# Designing an antibody Fv against RelE

The target was the addiction module toxin RelE from Collinsella.

Target sequence: MTRLIFSDTFVDALADVQSERVYQRIITLVSYLEHMPEMGSPDVPEAARRRFGEGARKLVASPFDVLYLYDADRDEVHVDGLVHQRAL

Starting Fv, numbered sequentially along each chain: VH: EVKLVESGGGLVQPGGSRKLSCAASGFTFSSSQMAWVRQAPGKGPEWVAFISPSGSVTYYADTVTGRFTISRENAKNTLYLEMSSLRSEDTAMYYCARDDFQSSPFLGLDYWGQGTSVTVSS VL: DVVMTQTPLSLPVSLGDQASISCRSSQSLDDDDEIVLLHWYLQKPGQSPKLLIYKVSTRFSGVPDRFSGSGSGTDFTLKISRVEAEDLGVYFCSQKRGRRTTFGGGTKLEIK

The predicted pose of the binder on its target:
């Protein structure tokens, strides 16, 4: 199974999500990355690619996007960002 | 190897104040979210407070909101609970617990300290 | 405000028996295929709670395979296949949603 690695920034941002429903959707989608690390959309805005890497992918959990990178050589997912869709 | 050691408990009169400390070792404290959990004699545990890794986000149980403050000093690997306006129903063993996220997504409260006792009595 | 209710409150056993402990939540924990953060702890006399099972069925590090967890929706079960003396104490379930955790009231596993 793919190893998931979370940034402190992501964990802090996730803790601040007010809606329990949105929170549970985020953690549920992120858990899928253990088996499907490439499931996220590569259609990431340029600003987000500059912040999180050119190969960044996103999971959509409105009103947020989860930004991550998949390192195929190490079989690791780096979950680095939780960004409000309006802020991109 | 994870070790959590609470201190600062004791006997307090109603309306009094007390500050608990928790010394952490054996893991990267600054990357971990943390919690305080209390347990009254003969009862199940009650979650009291949560703090994010940076300390920027905190949440409290309704039973303590406005009276308790969770905080942390990452440079000292120390978690705190400031308690004020103490009531007899706050009498409990107070545990520091790691709210682990990194080992498996959302593992939760995996390691607990041995606790420090707070008794609120006149 | 998820309330966790455990049964029985006390479970007398003989060593070597199978034991089964129930935990019920006031609302479903797995609607919409959500990840279920339902955990089990053992508290031995004079000690703090120790994690046994997390995410319904996964044993924590160092926990013997005689412990198993199962369940879905609102109903969850911890089983001990062959009770040993070191297993005696009070068992708690918990659930976590968001940043809040709630616990059951406990089940005391004790000798007949």
């Amino acid at each position: 199974m793919t190893r998931l690695i979370f940034s402190d920034t992501f964990v802090d941002a996730l803790a601040d999500v007010q809606s329990e429903r949105v929170y549970q959707r985020i953690i549920t989608l992120v858990s899928y990355l253990e088996h499907m690390p490439e499931m996220g959309s590569p259609d990431v805005p340029e600003a987000a690619r500059r912040r999180f890497g050119e190969g960044a992918r996103k999971l959509v959990a409105s009103p947020f996007d989860v930004l991550y990178l998949y390192d195929a050589d190490r079989d690791e997912v780096h979950v680095d960002g939780l960004v409000h869709q309006r802020a991109l | 190897e994870v070790k959590l050691v609470e201190s600062g408990g004791g006997l307090v009169q109603p309306g009094g104040s007390r500050k608990l400390s928790c010394a952490a070792s054996g893991f990267t404290f600054s990357s971990s979210q943390m919690a305080w959990v209390r347990q009254a004699p003969g009862k199940g545990p009650e979650w009291v407070a949560f703090i994010s890794p940076s300390g920027s986000v905190t949440y409290y149980a309704d039973t303590v909101t406005g009276r308790f403050t969770i905080s942390r000093e990452n440079a000292k690997n120390t978690l705190y609970l400031e308690m004020s306006s103490l009531r007899s129903e706050d009498t409990a063993m107070y545990y520091c617990a790691r709210d682990d996220f990194q080992s498996s997504p959302f593992l939760g409260l995996d390691y607990w300290g041995q606790g420090t006792s707070v008794t609120v009595s006149s | 405000d998820v309330v966790m209710t455990q049964t029985p409150l006390s479970l007398p056993v003989s060593l070597g028996d199978q034991a089964s402990i129930s935990c019920r939540s006031s609302q479903s924990l797995d609607d919409d295929d959500e990840i279920v953060l339902l955990h089990w702890y053992l508290q031995k006399p004079g000690q703090s709670p120790k994690l046994l099972i997390y995410k319904v069925s996964t044993r924590f590090s160092g926990v013997p395979d005689r412990f198993s967890g199962s369940g879905s929706g609102t109903d969850f079960t911890l089983k001990i296949s062959r009770v040993e003396a070191e297993d005696l104490g009070v068992y708690f379930c918990s659930q976590k949603r968001g940043r809040r955790t709630t616990f059951g009231g406990g089940t005391k596993l004790e000798i007949k």

All structures and outcomes here were predicted by computation, not measured in an assay.

## Heavy S31V

Heavy S31V left predicted affinity about the same, so the starting Fv remained the baseline. In CDR-H1, Ser31 had hydrogen-bonded to target Asp8, whereas valine, lacking a hydroxyl, found no lasting partner. The pose shifted and heavy Tyr59 gained hydrogen bonds, which may have compensated.

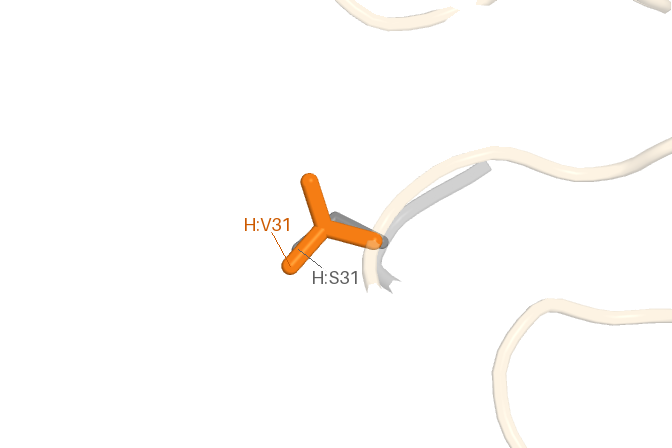
Heavy S31V, with the old binder laid onto the new pose; close-ups show old side chains gray, new ones orange and target residues blue, though none was near enough here. Each close-up shows one of several predicted models, with close polar atoms joined by dashes; a bond that most other predictions lack is treated as absent in the text.

## Heavy S52W

The heavy S52W design ranked lower. This CDR-H2 serine had hydrogen-bonded to target Asp12; tryptophan instead lay against target Val11, Leu14, Ala15 and Tyr23. Heavy Ser31, Phe50 and Ser54 lost interactions, suggesting that the large ring made room at their expense.

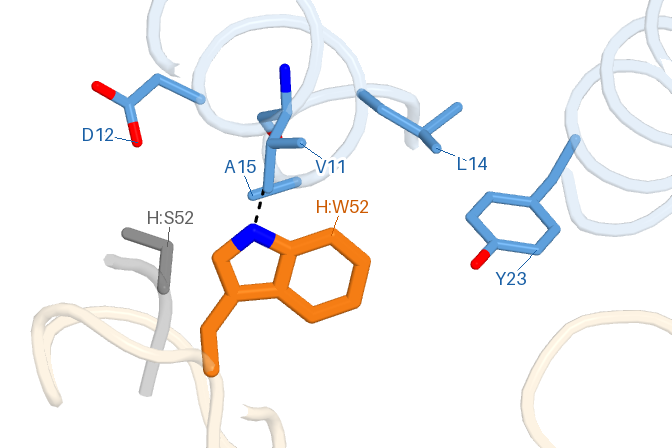
Heavy S52W with target Val11, Asp12, Leu14, Ala15 and Tyr23.

## Heavy P53A/F101L/F106H and light I35F

Predicted affinity decreased sharply with these replacements. In CDR-H3, heavy Phe101 had covered target Phe6, Phe10, Val11 and Leu14, but leucine retained only Leu14. Heavy Ala53 lost proline's contact with target Val11, while heavy position 106 stayed marginal. In CDR-L1, light Phe35 met target Ser31 instead of Ile27 and Thr28. Eroded hydrophobic packing was a plausible shared cause.

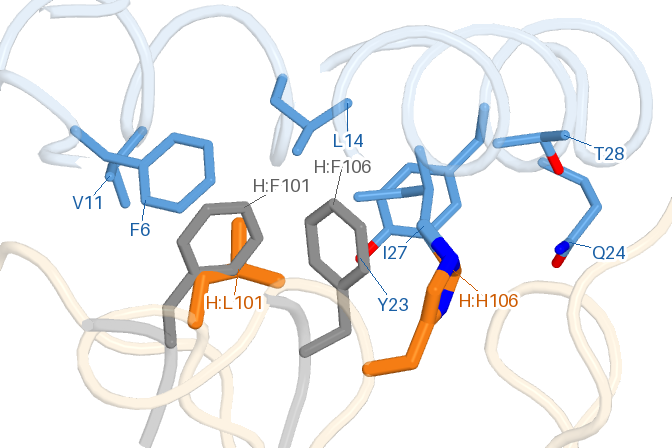
Heavy F101L/F106H with target residues including Phe6, Val11, Leu14 and Ile27.

## Heavy F101M/P105N and light E34T/I35P

This combination ranked below the baseline. Heavy Met101 only grazed the hydrophobic patch, and heavy Asn105 gave up proline's contact with target Phe6. Light Thr34 gained a hydrogen bond to target Thr28, but light Pro35, which has no amide hydrogen, lost the backbone bond to that residue. The individual effects could not be separated.

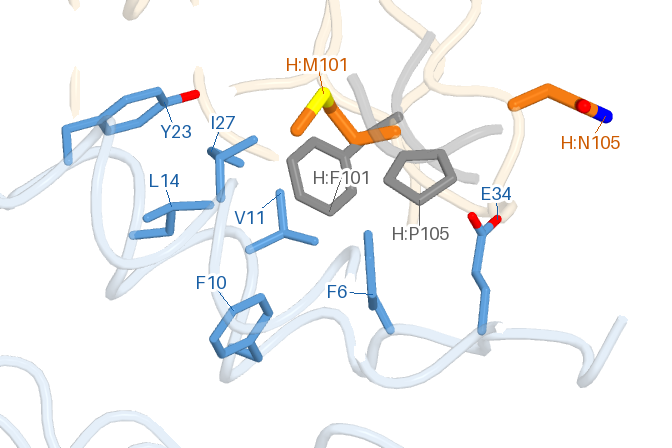
Heavy F101M/P105N with target residues including Phe6, Leu14 and Glu34.

## Heavy S31Y/S56K/Y59M and light L37I

Together, these replacements decreased predicted affinity. Heavy Tyr31 rested against target Asp8 without serine's hydrogen bond, and heavy Met59 traded a bond to target Gln18 for contact with Glu20. Heavy Lys56 and light Ile37 stayed peripheral. Heavy Ser52 and Ser54 also released target Asp12, so a weakened polar network may have been responsible.

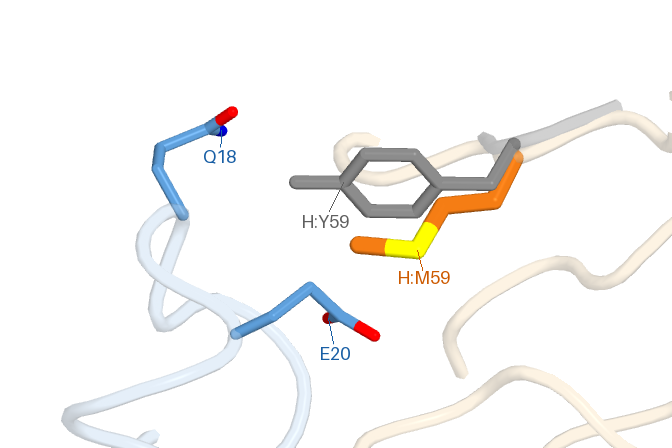
Heavy Y59M with target Gln18 and Glu20, the old binder laid onto the new pose.

## Heavy P53L

Heavy P53L increased predicted affinity and became the baseline. Proline in CDR-H2 had touched only target Val11. Leucine reached Asp8, Val11 and Asp12 along the target helix, and its backbone hydrogen-bonded to Asp12. Both the longer side chain and the amide hydrogen made available by removing proline probably helped.

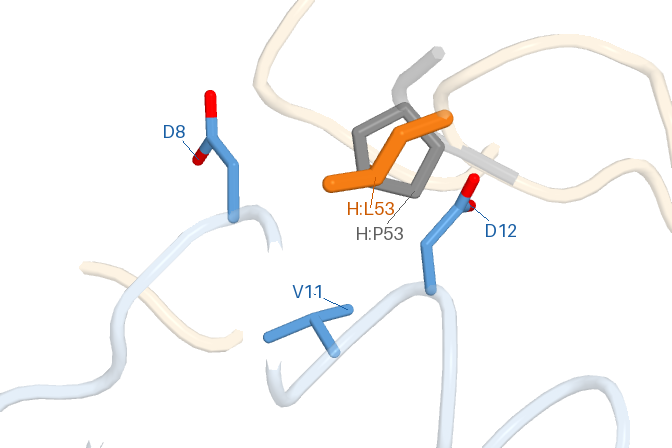
Heavy P53L with target Asp8, Val11 and Asp12.

## Heavy S30N/S31G/F50G/S54N

Heavy S30N/S31G/F50G/S54N ranked lower than the new baseline. The glycines removed heavy Ser31's hydrogen bond to target Asp8 and heavy Phe50's contact with target Ala15. Heavy Asn54 did not reproduce serine's bonds to target Asp12, perhaps because its longer side chain fitted poorly. Heavy position 30 remained marginal.

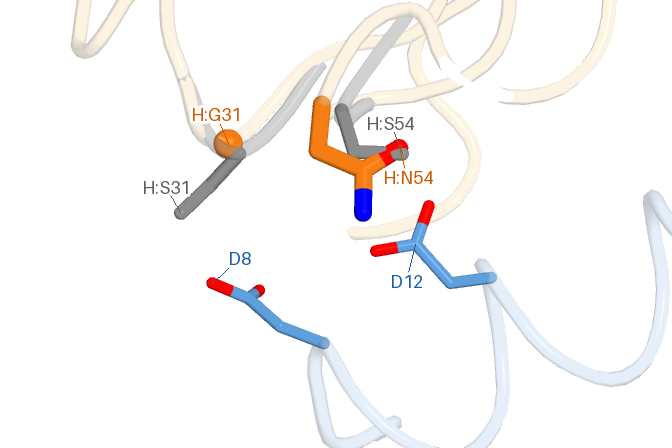
Heavy S31G/S54N with target Asp8 and Asp12.

## Heavy F50L

With heavy F50L alone, predicted affinity decreased. The CDR-H2 phenylalanine had rested on target Ala15, while leucine made no persistent contact. Alanine protrudes little from a helix, so reaching it may have required a large ring.

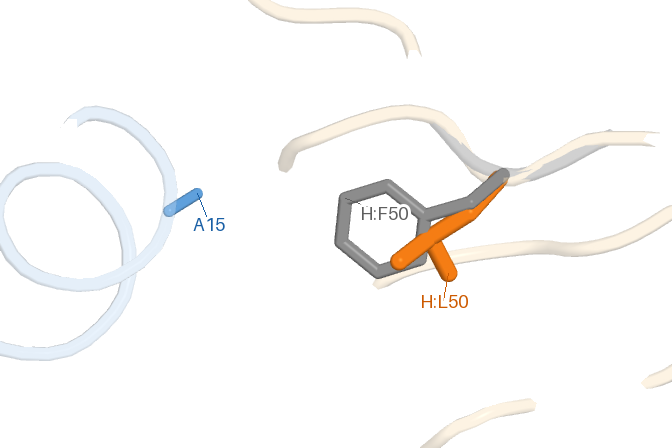
Heavy F50L with target Ala15.

## Heavy V57S/S104N and light R97Y/G98A

This design ranked higher, and all its replacements entered the baseline. Heavy Ser57 kept valine's contact with target Ala15 and added a hydrogen bond to Asp16, a natural partner for a hydroxyl. In CDR-L3, light Tyr97 lay against target Glu20 and Gln24, which arginine had only brushed in the preceding baseline. Light Ala98 preserved glycine's backbone bond to target Gln24 while adding contact with Glu20 and Tyr23. Heavy position 104 stayed off the target. A closer fit in both chains probably explained the gain, though no replacement was tested alone.

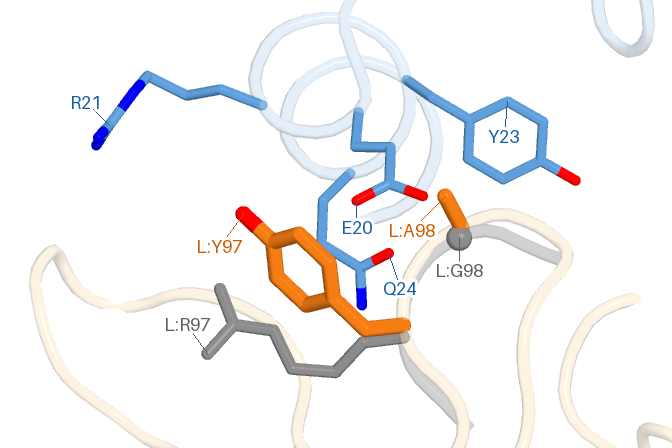
Light R97Y/G98A with target Glu20, Arg21, Tyr23 and Gln24.

## Heavy S31N/Q33F/F101W and light A98Y

A large decrease in predicted affinity followed these replacements. Heavy Phe33 added contact with target Ala15, and light Tyr98 bonded to the target backbone at Val17 and Gln18. However, heavy Trp101 lost target Phe10, heavy Asn31 lost the bond to target Asp8, and CDR-H2 loosened around target Asp12. The added bulk may have disturbed the fit.

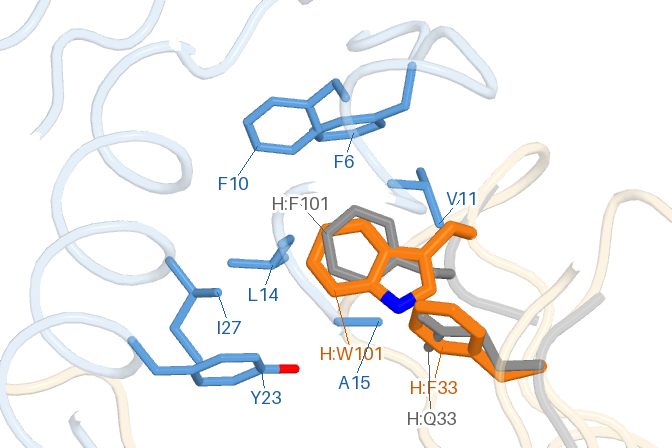
Heavy Q33F/F101W with target residues including Phe6, Phe10, Val11 and Ala15.

## Heavy F101M

On its own, heavy F101M ranked level with the baseline and was not kept. Methionine held target Phe6, Val11 and Leu14 but gave up Phe10 and Ile27. A flexible hydrophobic side chain apparently sufficed in this baseline, possibly aided by a new contact between heavy Phe106 and target Leu4.

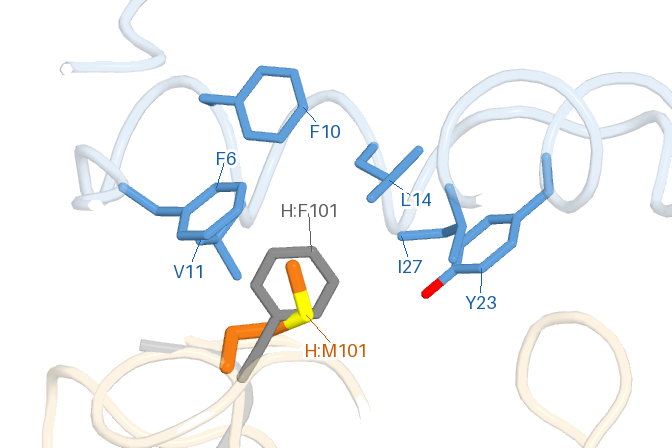
Heavy F101M with target Phe6, Phe10, Val11, Leu14, Tyr23 and Ile27.

## Heavy Y59I/P105E and light E34H/R100Y

Predicted affinity decreased for this design. Heavy Ile59 lost tyrosine's bond to the target Ala15 backbone. Heavy Glu105 left target Phe6 and sat near target Glu34, where like charges probably repelled. Light Tyr100 exchanged a salt bridge with target Glu20 for a hydrogen bond and packing, while light His34 kept the contact with target Gln24.

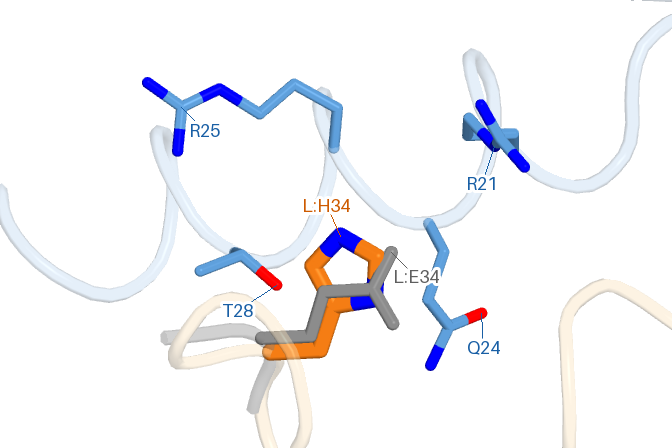
Light E34H with target Arg21, Gln24, Arg25 and Thr28.

## Heavy F50N/S52E/L53F and light L37G

These replacements ranked far lower. Heavy Asn50 lost target Ala15, and neither heavy Glu52 nor Phe53 retained a hydrogen bond to target Asp12. Light Gly37 lost only a glancing contact. Adding a carboxylate and a bulky ring to a loop facing an acidic helix may have unseated it.

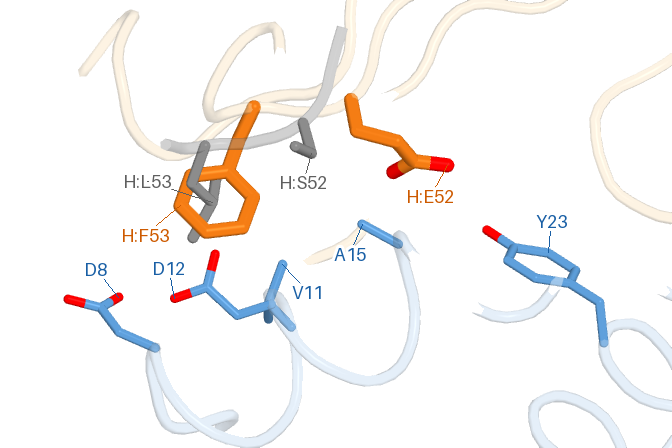
Heavy S52E/L53F with target Asp8, Val11, Asp12, Ala15 and Tyr23.

## Heavy L53F and light I35A/R99M/R100Y

Here predicted affinity fell steeply. Heavy Phe53 again lacked the backbone bond to target Asp12, and the shorter light Ala35 no longer reached target Ile27. Light Met99 preserved arginine's packing but not its bonds to the target backbone at Ala15 and Val17. Light Tyr100 touched target Glu20 without a salt bridge. Packing seemed a poor substitute for these polar interactions.

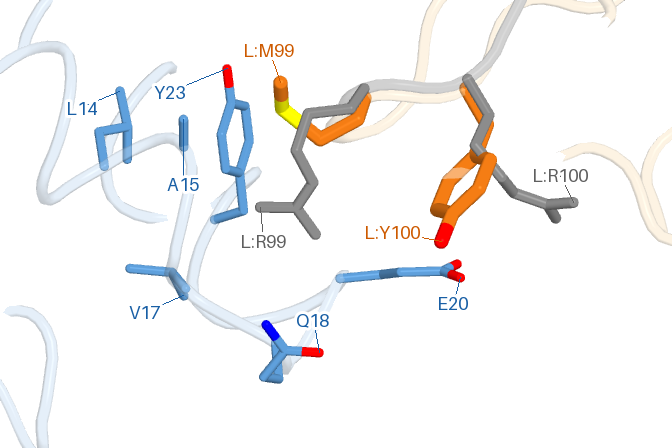
Light R99M/R100Y with target residues including Ala15, Val17, Glu20 and Tyr23.

## Heavy F50I and light L37R/A98L/R100S

The resulting design ranked far below the baseline. Heavy Ile50 lost target Ala15, light Leu98 lost the backbone bond to target Gln24, and light Ser100 lost the salt bridge to target Glu20. New contacts, including light Arg37 against target Ile27, apparently could not compensate.

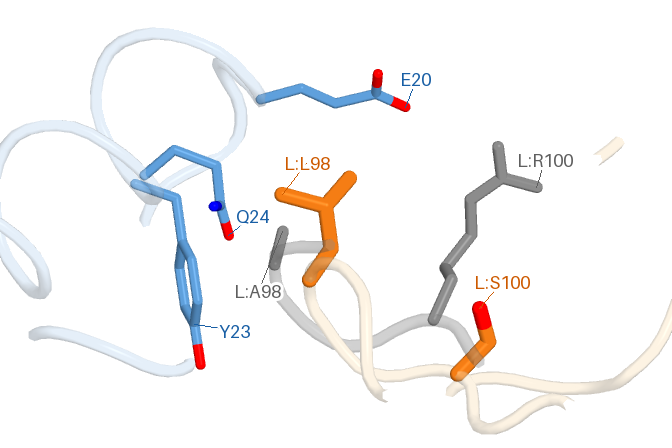
Light A98L/R100S with target Glu20, Tyr23 and Gln24.

## Heavy F50W

Predicted affinity was essentially unchanged by heavy F50W, and phenylalanine stayed. Tryptophan maintained the contact with target Ala15 that the nonaromatic replacements had lost, consistent with a preference for a ring. Heavy Ser52's bond to target Asp12 disappeared without an evident net cost.

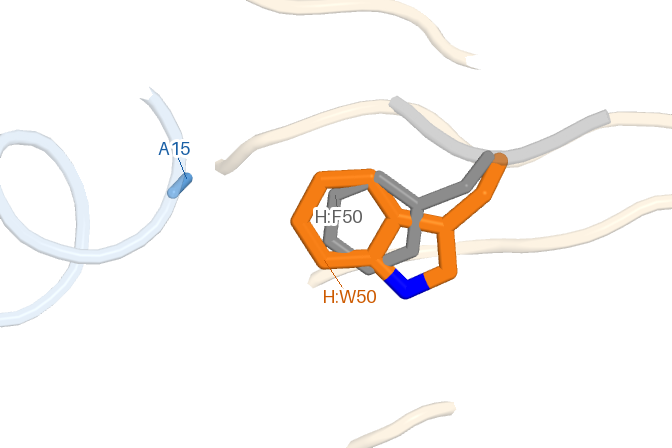
Heavy F50W with target Ala15.

## Heavy S52R/L53M and light D32W/Y97I

This set greatly decreased predicted affinity. Heavy Arg52 and Met53 touched target Ala15 and Val11, respectively, but neither bonded to Asp12. Light Trp32 replaced a salt bridge to target Arg21 with simple contact, and light Ile97 only skimmed target Gln24, where tyrosine had lain closely. Losses in both chains probably contributed.

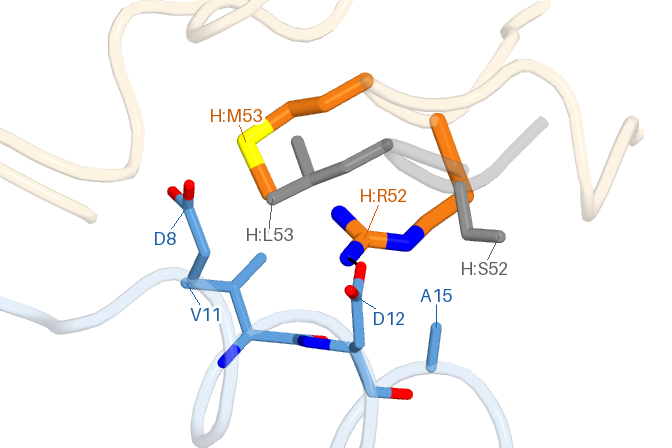
Heavy S52R/L53M with target Asp8, Val11, Asp12 and Ala15.

## Heavy P53L/V57S/S104N and light R97Y/G98A

The best design carried these replacements and ranked far higher than the starting Fv, with a confidently predicted interface.

Final sequence: VH: EVKLVESGGGLVQPGGSRKLSCAASGFTFSSSQMAWVRQAPGKGPEWVAFISLSGSSTYYADTVTGRFTISRENAKNTLYLEMSSLRSEDTAMYYCARDDFQSNPFLGLDYWGQGTSVTVSS VL: DVVMTQTPLSLPVSLGDQASISCRSSQSLDDDDEIVLLHWYLQKPGQSPKLLIYKVSTRFSGVPDRFSGSGSGTDFTLKISRVEAEDLGVYFCSQKYARRTTFGGGTKLEIK

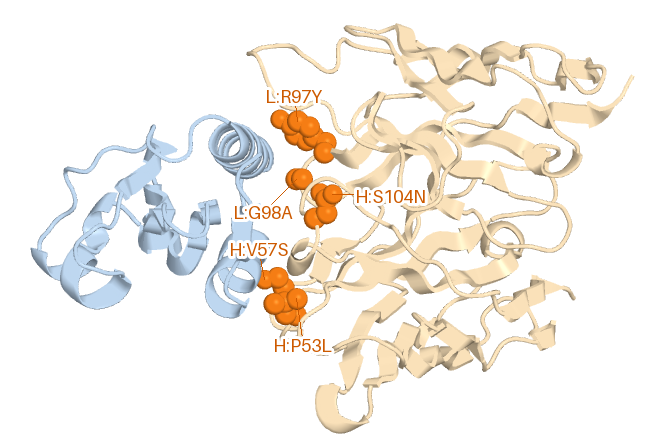
The final complex, with the target pale blue, the binder pale orange and side chains that differ from the start as orange spheres.

In the heavy chain, the predictions favored an aromatic residue at 50 against target Ala15, and leucine at 53 against target Asp8 and Val11 with its backbone bonded to Asp12. Small hydroxyl side chains at heavy 52, 54 and 57 suited target Asp12 and Asp16. Heavy 101 covered the target's hydrophobic patch around Phe6, Val11 and Leu14, with phenylalanine and methionine ranking alike.

Light-chain preferences were less certain because they came from combined replacements. The predictions favored Ile35 against target Ile27 and Thr28, light Tyr97 and a small Ala98 against target Glu20 and Gln24, and light Arg99 bonded to the target backbone. Light Asp32 and Arg100 complemented the charges of target Arg21 and Glu20.

The features to avoid were those of lower-ranked designs: bulky or charged residues at heavy 52, nonaromatic residues at heavy 50, large side chains at light 98, an acid near target Glu34, and extra packing gained by dismantling the polar network.